# A minibinder against the mercuric resistance operon regulatory protein

A tyrosine stood at the centre of the site on the target, the mercuric resistance operon regulatory protein. It shared a helix with a glutamate and several arginines, so its aromatic ring and hydroxyl lay among charged side chains.

Target sequence: MTGMTIAGLAREGDVGVETIRYYQRRGLLDTPDRPINSGSGGGIRRYGPEDVRRLRFIRSAQGAGFTLEQIGELLALDATDDRARARELASERITVLDAKIEELERVRASLRHLAHECGNGSAGPCPILAAFDHA

Starting binder, 83 residues: SKMSDAEIFAEVARVIEQFPLTDAQKELLRQAKEAFAAGDKDRAFELLAKVEQTNENGGNMLNAMRAAMGPENLDAFIDLIPQ

The predicted pose of the binder on its target:
């Protein structure tokens, strides 16, 4: 079965072709060989379902806050089935996410308090607006 | 329109500076600017790419670079990163 072009892969991953090329240069995605006997300019590189799966993995991991370096390490660990190191990287990421969630919860609580003060009969300017004047 | 290497460097650095950076990443960016000023373009672009590659917002940085420079200039930036 004939694979898809790089443009097709880009569509499947909802990214630009230049992003796929970047991942290839960083060793995160394979660069398939050009087909043999395709003429003087070389053939068109073809991509399959495994390339789509890896592209989506990279995108999903970036969405979770993994760096490209960490994603490269995760892909290498998957190839060697080193689950202990993979779990360590995930645990570190979870710790970072937990800290961010806690910070966001504090911000949310602060805004709820200011909104409550603004709504409960304060006589002057709304505290939310005052907080931005001279923060 | 096509950007020069200097314009690409400046625009990528400007985009990166809009994101939270660790102290290590700020140092990498400082070194990248120093390398570019010294004429060492390969090192300069290698260090710029390193900031993005080590940042937890790397995907958003790439998206912002594309929005700021367009796909052709982003592709040119990618080609400037040493192998």
């Amino acid at each position: 079965m004939t694979g898809m072009t790089i443009a097709g892969l880009a569509r499947e991953g909802d990214v630009g072709v230049e992003t796929i090329r970047y991942y290839q240069r960083r060793g995160l995605l394979d660069t398939p060989d050009r087909p043999i006997n395709s003429g003087s300019g070389g053939g068109i590189r073809r991509y399959g379902p495994e390339d789509v799966r890896r592209l989506r993995f990279i995108r999903s991991a970036q969405g979770a806050g993994f760096t490209l370096e960490q994603i490269g390490e995760l892909l290498a660990l998957d190839a060697t089935d080193d689950r202990a190191r993979a779990r360590e990287l995930a645990s570190e990421r979870i710790t970072v996410l937990d800290a961010k969630i806690e910070e966001l919860e504090r911000v949310r609580a602060s805004l709820r308090h200011l909104a409550h003060e603004c709504g409960n009969g304060s006589a002057g300017p709304c505290p939310i607006l005052a907080a931005f004047d001279h923060a | 329109s096509k950007m020069s290497d200097a314009e690409i460097f400046a625009e990528v650095a400007r985009v990166i500076e809009q994101f939270p950076l660790t102290d290590a990443q700020k140092e990498l960016l400082r070194q990248a600017k120093e390398a570019f000023a010294a004429g060492d373009k390969d090192r300069a672009f290698e260090l710029l790419a390193k900031v993005e590659q080590t940042n937890e917002n790397g995907g958003n940085m790439l998206n912002a670079m594309r929005a700021a420079m367009g796909p052709e200039n982003l592709d040119a930036f990618i080609d400037l990163i040493p192998q």

All structures and binding outcomes here came from computational prediction, and none was measured experimentally. Each mutant was compared with the current lead, the best design up to that point, beginning with the starting binder. Every swap was made in the binder.

## The binder's C-terminal helices and tail

Ile81Asp changed a tail residue that rested against target Tyr22 and made a backbone hydrogen bond with target Arg25. The mutant ranked far worse. No reliable bound arrangement emerged, plausibly because a carboxylate is costly to strip of water and a poor replacement for hydrocarbon beside an aromatic ring.

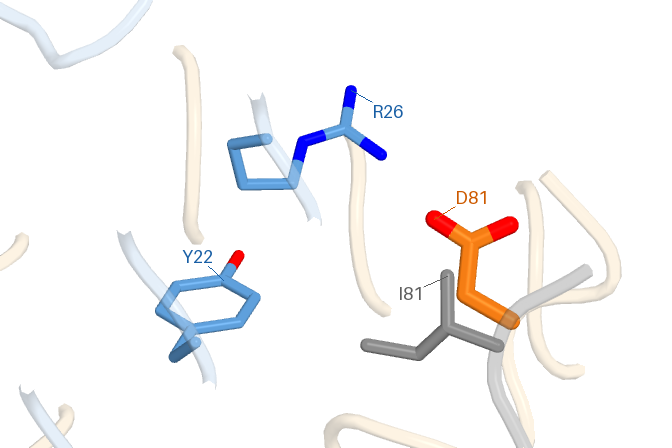
Ile81Asp overlaid on the earlier pose, with the old side chain in gray, the new one in orange, and target Tyr22 and Arg26 in blue. Each close-up shows one of several predicted models, with close polar atoms joined by dashes; the text follows the consensus of the predictions, so the two can differ.

Leu74Arg, in helix 5, replaced a leucine that lay against target Glu18. Predicted affinity fell sharply. Although arginine could in principle pair with glutamate, the complex could not be modelled with confidence, which suggested that the leucine's fit mattered more than an opposite charge.

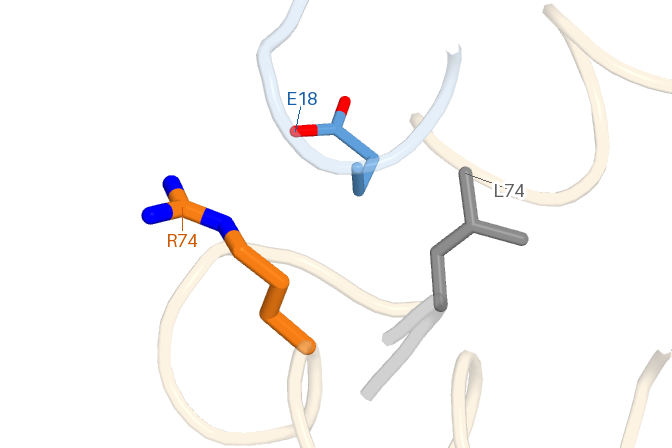
Leu74Arg laid onto the earlier pose, beside target Glu18.

Arg66Lys altered a helix 4 residue that leaned on target Glu18 and formed a salt bridge with it. The swap was predicted to be tolerated, but brought no advantage and was not kept. Lysine preserved both interactions, while binder Ile78 and Asp79 gained contacts with target Arg25. Either long, positive side chain apparently served.

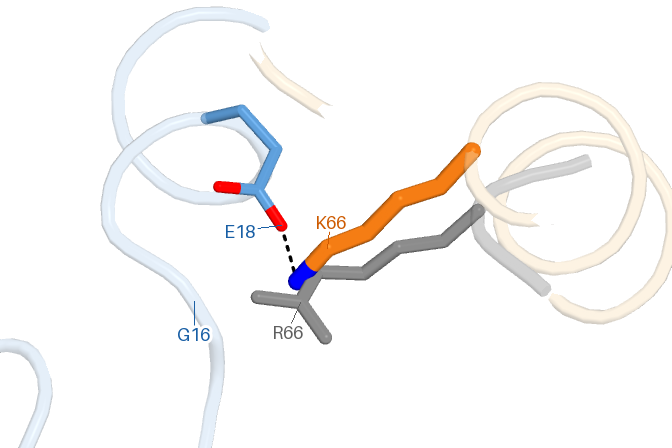
Arg66Lys with target Gly16 and Glu18.

## Helix 3 and the loop after it

Asn55Tyr changed a loop residue that only grazed target Thr67. This mutant was expected to be a weaker binder. The tyrosine made equally little contact, and binder Ile78 gained packing against target Arg25, so the contacts did not explain the decline.

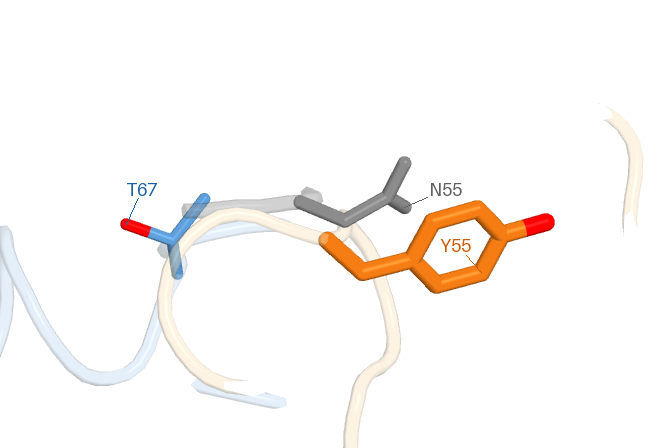
Asn55Tyr near target Thr67.

Asn55Thr replaced the same asparagine at the fringe of target Thr67. It ranked better and became the current lead. Threonine also hardly reached the target, but elsewhere binder Glu46 gained a salt bridge with target Arg26, binder Arg66 a hydrogen bond to target Thr19, and binder Ile81 packing against target Arg25. Binder Glu56 lost its bridge to target Lys100. A small, beta-branched residue may have shaped the loop, and so seated the binder, in a way that asparagine and tyrosine did not.

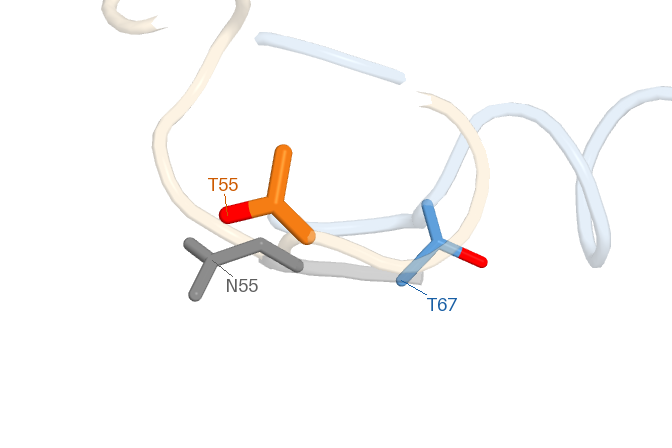
Asn55Thr near target Thr67.

Glu46Lys reversed the charge of the helix 3 residue now paired with target Arg26. The swap was predicted to be severely damaging. Lysine found no lasting partner, and binder Arg66 and Ile81 lost some packing, although binder Asp75 gained some. Turning attraction to the arginine into repulsion was a likely cause.

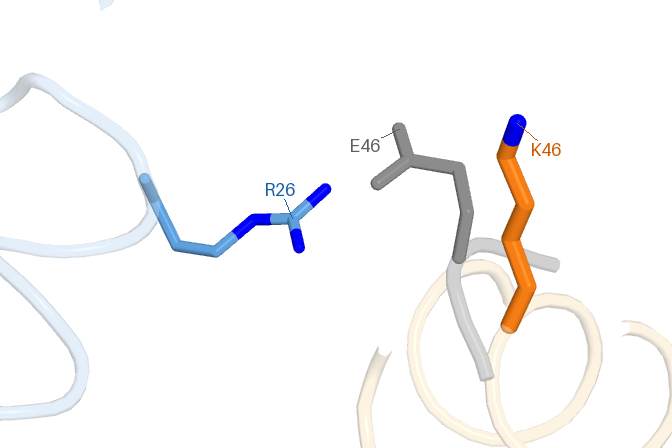
Glu46Lys with target Arg26.

Thr54Asn, also in helix 3, exchanged a threonine that sat against target Glu69. The mutant ranked worse. Asparagine merely brushed target Thr67 and Glu69, and the salt bridge from binder Lys50 to that glutamate disappeared. The polar amide probably offered a poorer packing surface than threonine.

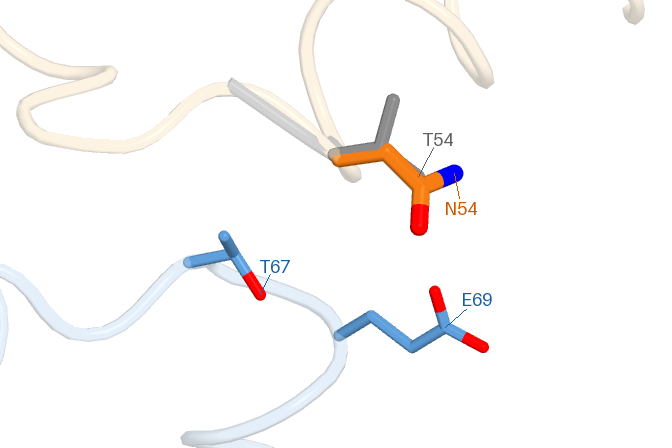
Thr54Asn with target Thr67 and Glu69.

## Helices 4 and 5 and the preceding loop

Ile78His changed a helix 5 residue that nestled among target Glu18, Tyr22 and Arg25, with a backbone hydrogen bond to the last. Predicted affinity fell. Histidine retained only the contact with the tyrosine, and binder Glu46, Leu62 and Arg66 also lost interactions. A flat, polar ring seemed to fit this space less well than branched hydrocarbon.

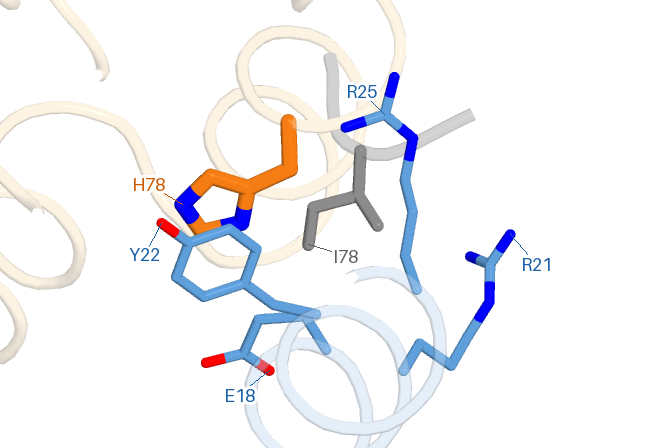
Ile78His among target Glu18, Arg21, Tyr22 and Arg25.

Glu56Thr shortened a loop residue that touched target Thr67 and formed a salt bridge with target Arg93. It ranked worse than the current lead. Threonine lay against target Gly65 instead, and the binder also lost contacts with target Arg26 and Thr19. Pairing with Arg93 presumably required the glutamate's charge and reach.

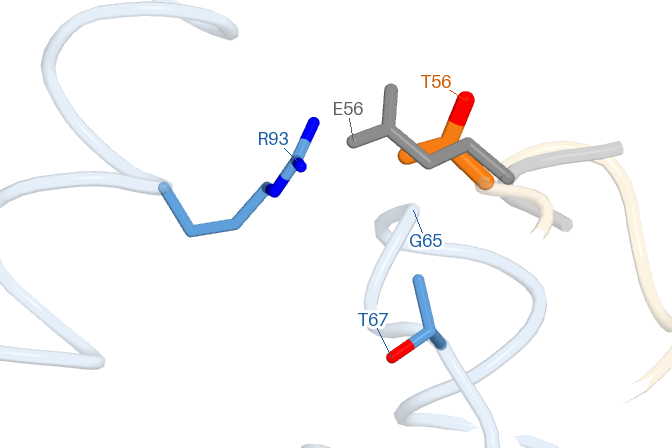
Glu56Thr with target Gly65, Thr67 and Arg93.

Ile78Asn put an amide in place of the isoleucine lying among target Glu18, Tyr22 and Arg25. The result was expected to be a much weaker binder, and no dependable placement on the target was found. Asparagine has even less nonpolar surface than histidine, which could explain the larger penalty.

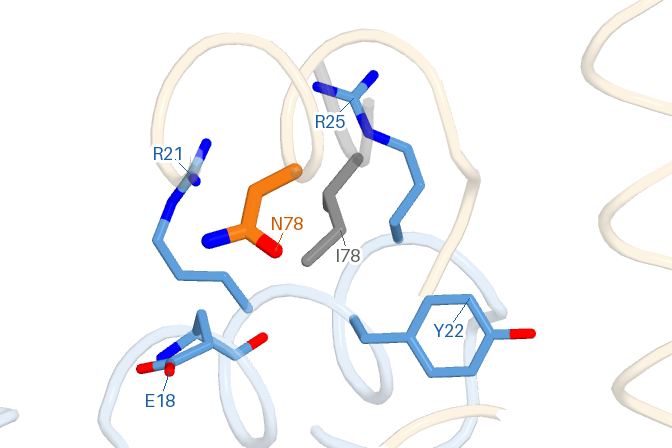
Ile78Asn laid onto the earlier pose, with target Glu18, Arg21, Tyr22 and Arg25.

Arg66His replaced the arginine that packed and paired with target Glu18 and hydrogen-bonded to target Thr19. This mutant ranked far worse. Histidine still touched Glu18, but a hydrogen bond took the place of the salt bridge, and the binder's bridges to target Arg25 and Arg26 vanished too. Shorter and mostly neutral, histidine probably lacked what arginine and lysine both supplied.

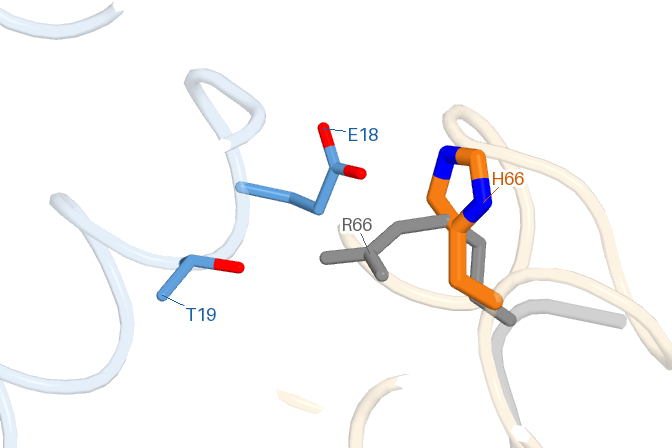
Arg66His with target Glu18 and Thr19.

Ile78Val trimmed a carbon from the side chain contacting target Glu18, Tyr22 and Arg25. Predicted affinity was essentially unchanged, and isoleucine stayed. Valine settled against target Arg21 and Tyr22 and kept the backbone hydrogen bond to Arg25. Branched, nonpolar character thus appeared more important here than exact size.

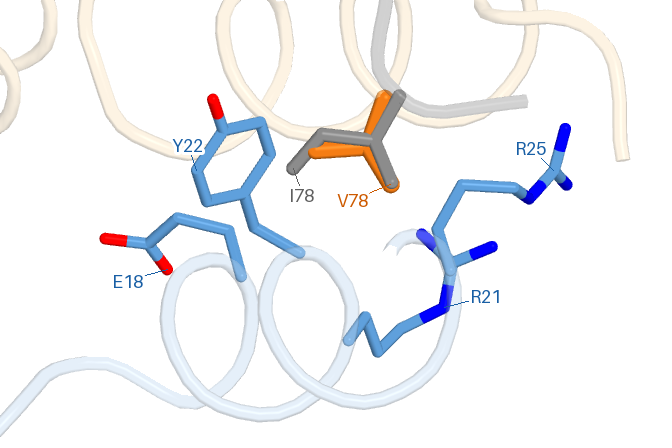
Ile78Val among target Glu18, Arg21, Tyr22 and Arg25.

## The contact faces of helices 3 and 5

Thr54His introduced a ring where threonine met target Glu69. The mutant ranked about level with the current lead and was not carried forward. Histidine maintained the packing, though binder Lys50 lost its salt bridge to Glu69. Since asparagine had lost both bridge and packing, the packing was the likelier difference between them.

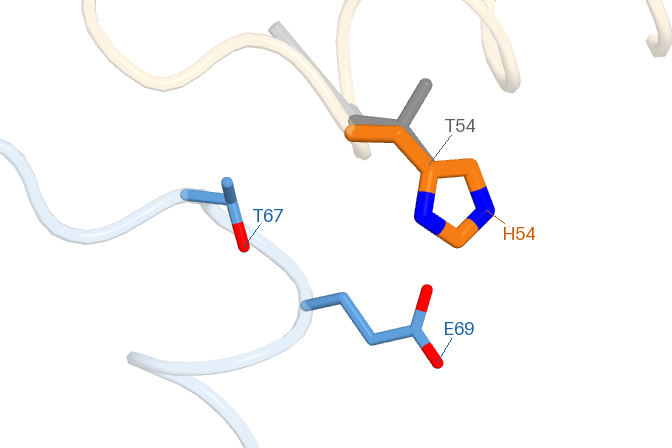
Thr54His with target Thr67 and Glu69.

Glu52Ile changed a helix 3 glutamate that lay against target Tyr22 and hydrogen-bonded to it. Predicted affinity rose, and the swap joined Asn55Thr in the current lead. Isoleucine still contacted the tyrosine, which gained hydrogen bonds with binder Gln53 and the backbone of binder Ala49. Some contacts with target Arg26 and Thr19 were lost. A nonpolar neighbour probably suited the ring better, while other groups satisfied its hydroxyl.

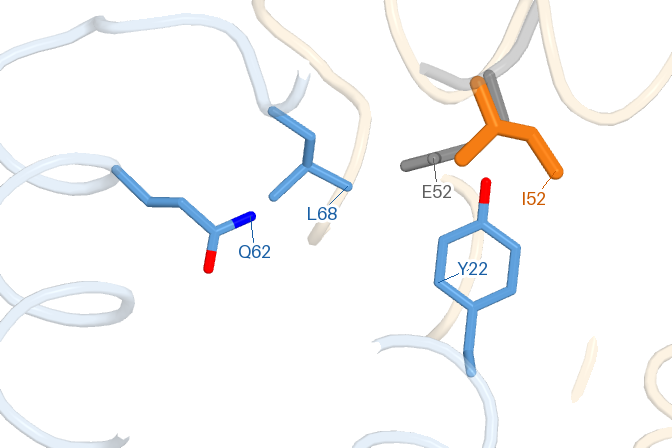
Glu52Ile with target Tyr22, Gln62 and Leu68.

Glu46Ile made the same chemical exchange at the glutamate paired with target Arg26. It was predicted to be highly damaging, leaving no trustworthy model of the complex. Together with the lysine mutant, this suggested that the negative charge itself was needed, and that avoiding repulsion was not enough.

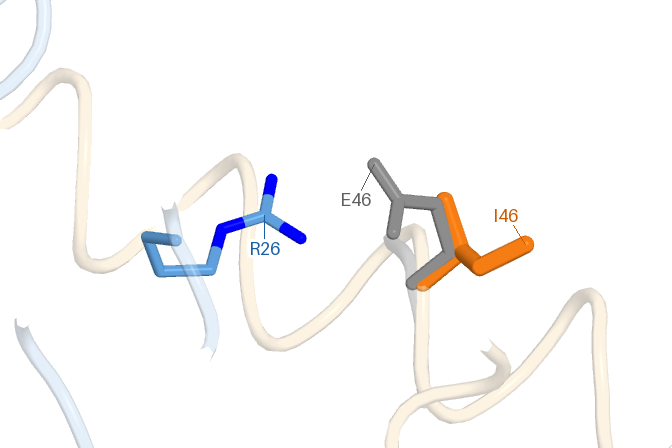
Glu46Ile laid onto the earlier pose, beside target Arg26.

Leu74Val shortened the helix 5 leucine resting on target Glu18. The mutant ranked far worse, and its position on the target became uncertain. Valine is nonpolar, but reaches less far and favors helices less. With arginine also faring badly, leucine's particular shape seemed important, perhaps for the binder's own fold as well.

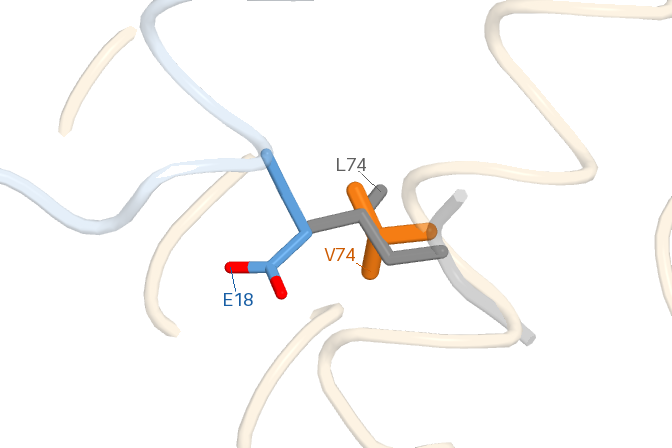
Leu74Val laid onto the earlier pose, beside target Glu18.

Gln53Asp altered a helix 3 residue that touched target Tyr22, Arg26 and Leu68, hydrogen-bonded to the tyrosine, and bonded backbone to backbone with target Leu68 and Glu69. The swap was predicted to be advantageous and entered the current lead. Aspartate gave up packing against Tyr22, but kept the hydrogen bonds and added a salt bridge with Arg26. Elsewhere, binder Thr54 gained contact with target Glu69, and binder Asp79 paired with target Arg25. A negative charge beside Arg26 was the likely source of the gain.

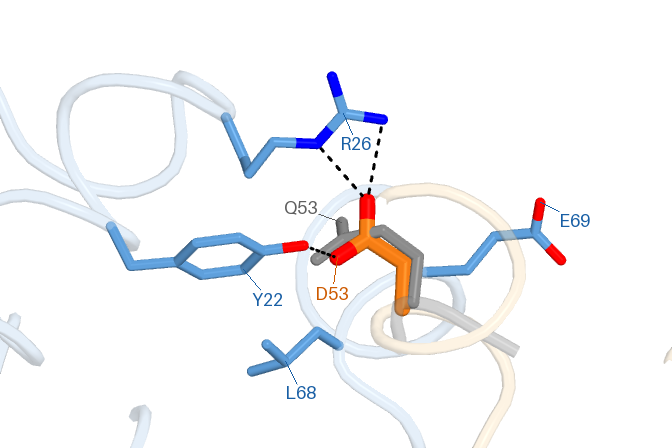
Gln53Asp with target Tyr22, Arg26, Leu68 and Glu69.

Ala49Trp enlarged a helix 3 residue that sat against target Arg26 and hydrogen-bonded through its backbone to target Tyr22. Predicted affinity fell steeply. Tryptophan made no consistent target contact, binder Glu46 lost its bridge to target Arg26, and binder Asp53 no longer lay against that arginine or target Leu68. There was probably no room for the large ring without displacing the helix.

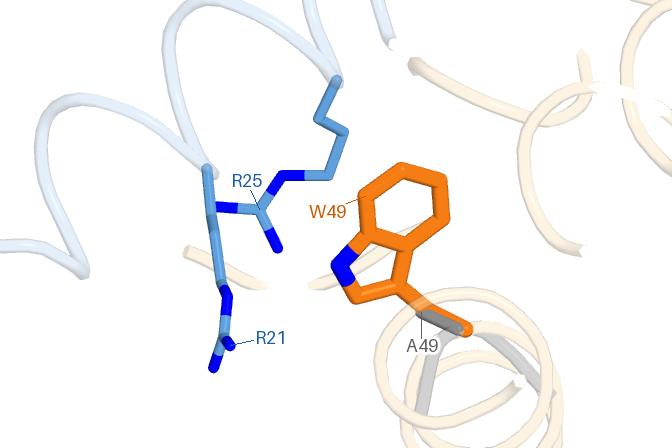
Ala49Trp with target Arg21 and Arg25, the old binder laid onto the new pose.

## The interface as a whole

The best design overall combined Glu52Ile, Gln53Asp and Asn55Thr. It ranked far better than the starting binder, and its interface was predicted with confidence.

Final sequence: SKMSDAEIFAEVARVIEQFPLTDAQKELLRQAKEAFAAGDKDRAFELLAKVIDTTENGGNMLNAMRAAMGPENLDAFIDLIPQ

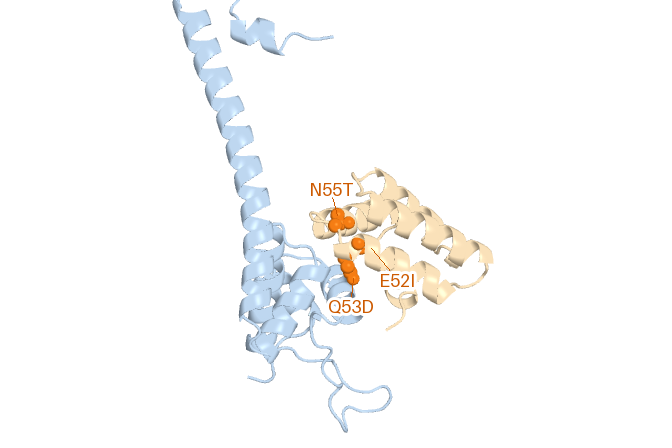
The final complex, with the target in pale blue, the binder in pale orange and the side chains that differ from the start as orange spheres.

The predictions favored a binder that surrounded target Tyr22 with nonpolar side chains: isoleucine at binder positions 52 and 81, and isoleucine or valine at 78. Around that patch they favored complementary charges, with binder Glu46 and Asp53 facing target Arg26, binder Glu56 facing target Arg93, and arginine or lysine at binder position 66 facing target Glu18.

Elsewhere in the binder, shape appeared to matter. The preferred residues were leucine at 74, a small alanine at 49, threonine or histidine at 54, and threonine in the loop at 55. The changes to avoid, by these predictions, were polar side chains at 78 or 81, loss of charge at 46, 56 or 66, replacement of the leucine at 74, and bulky rings at 49 or 55.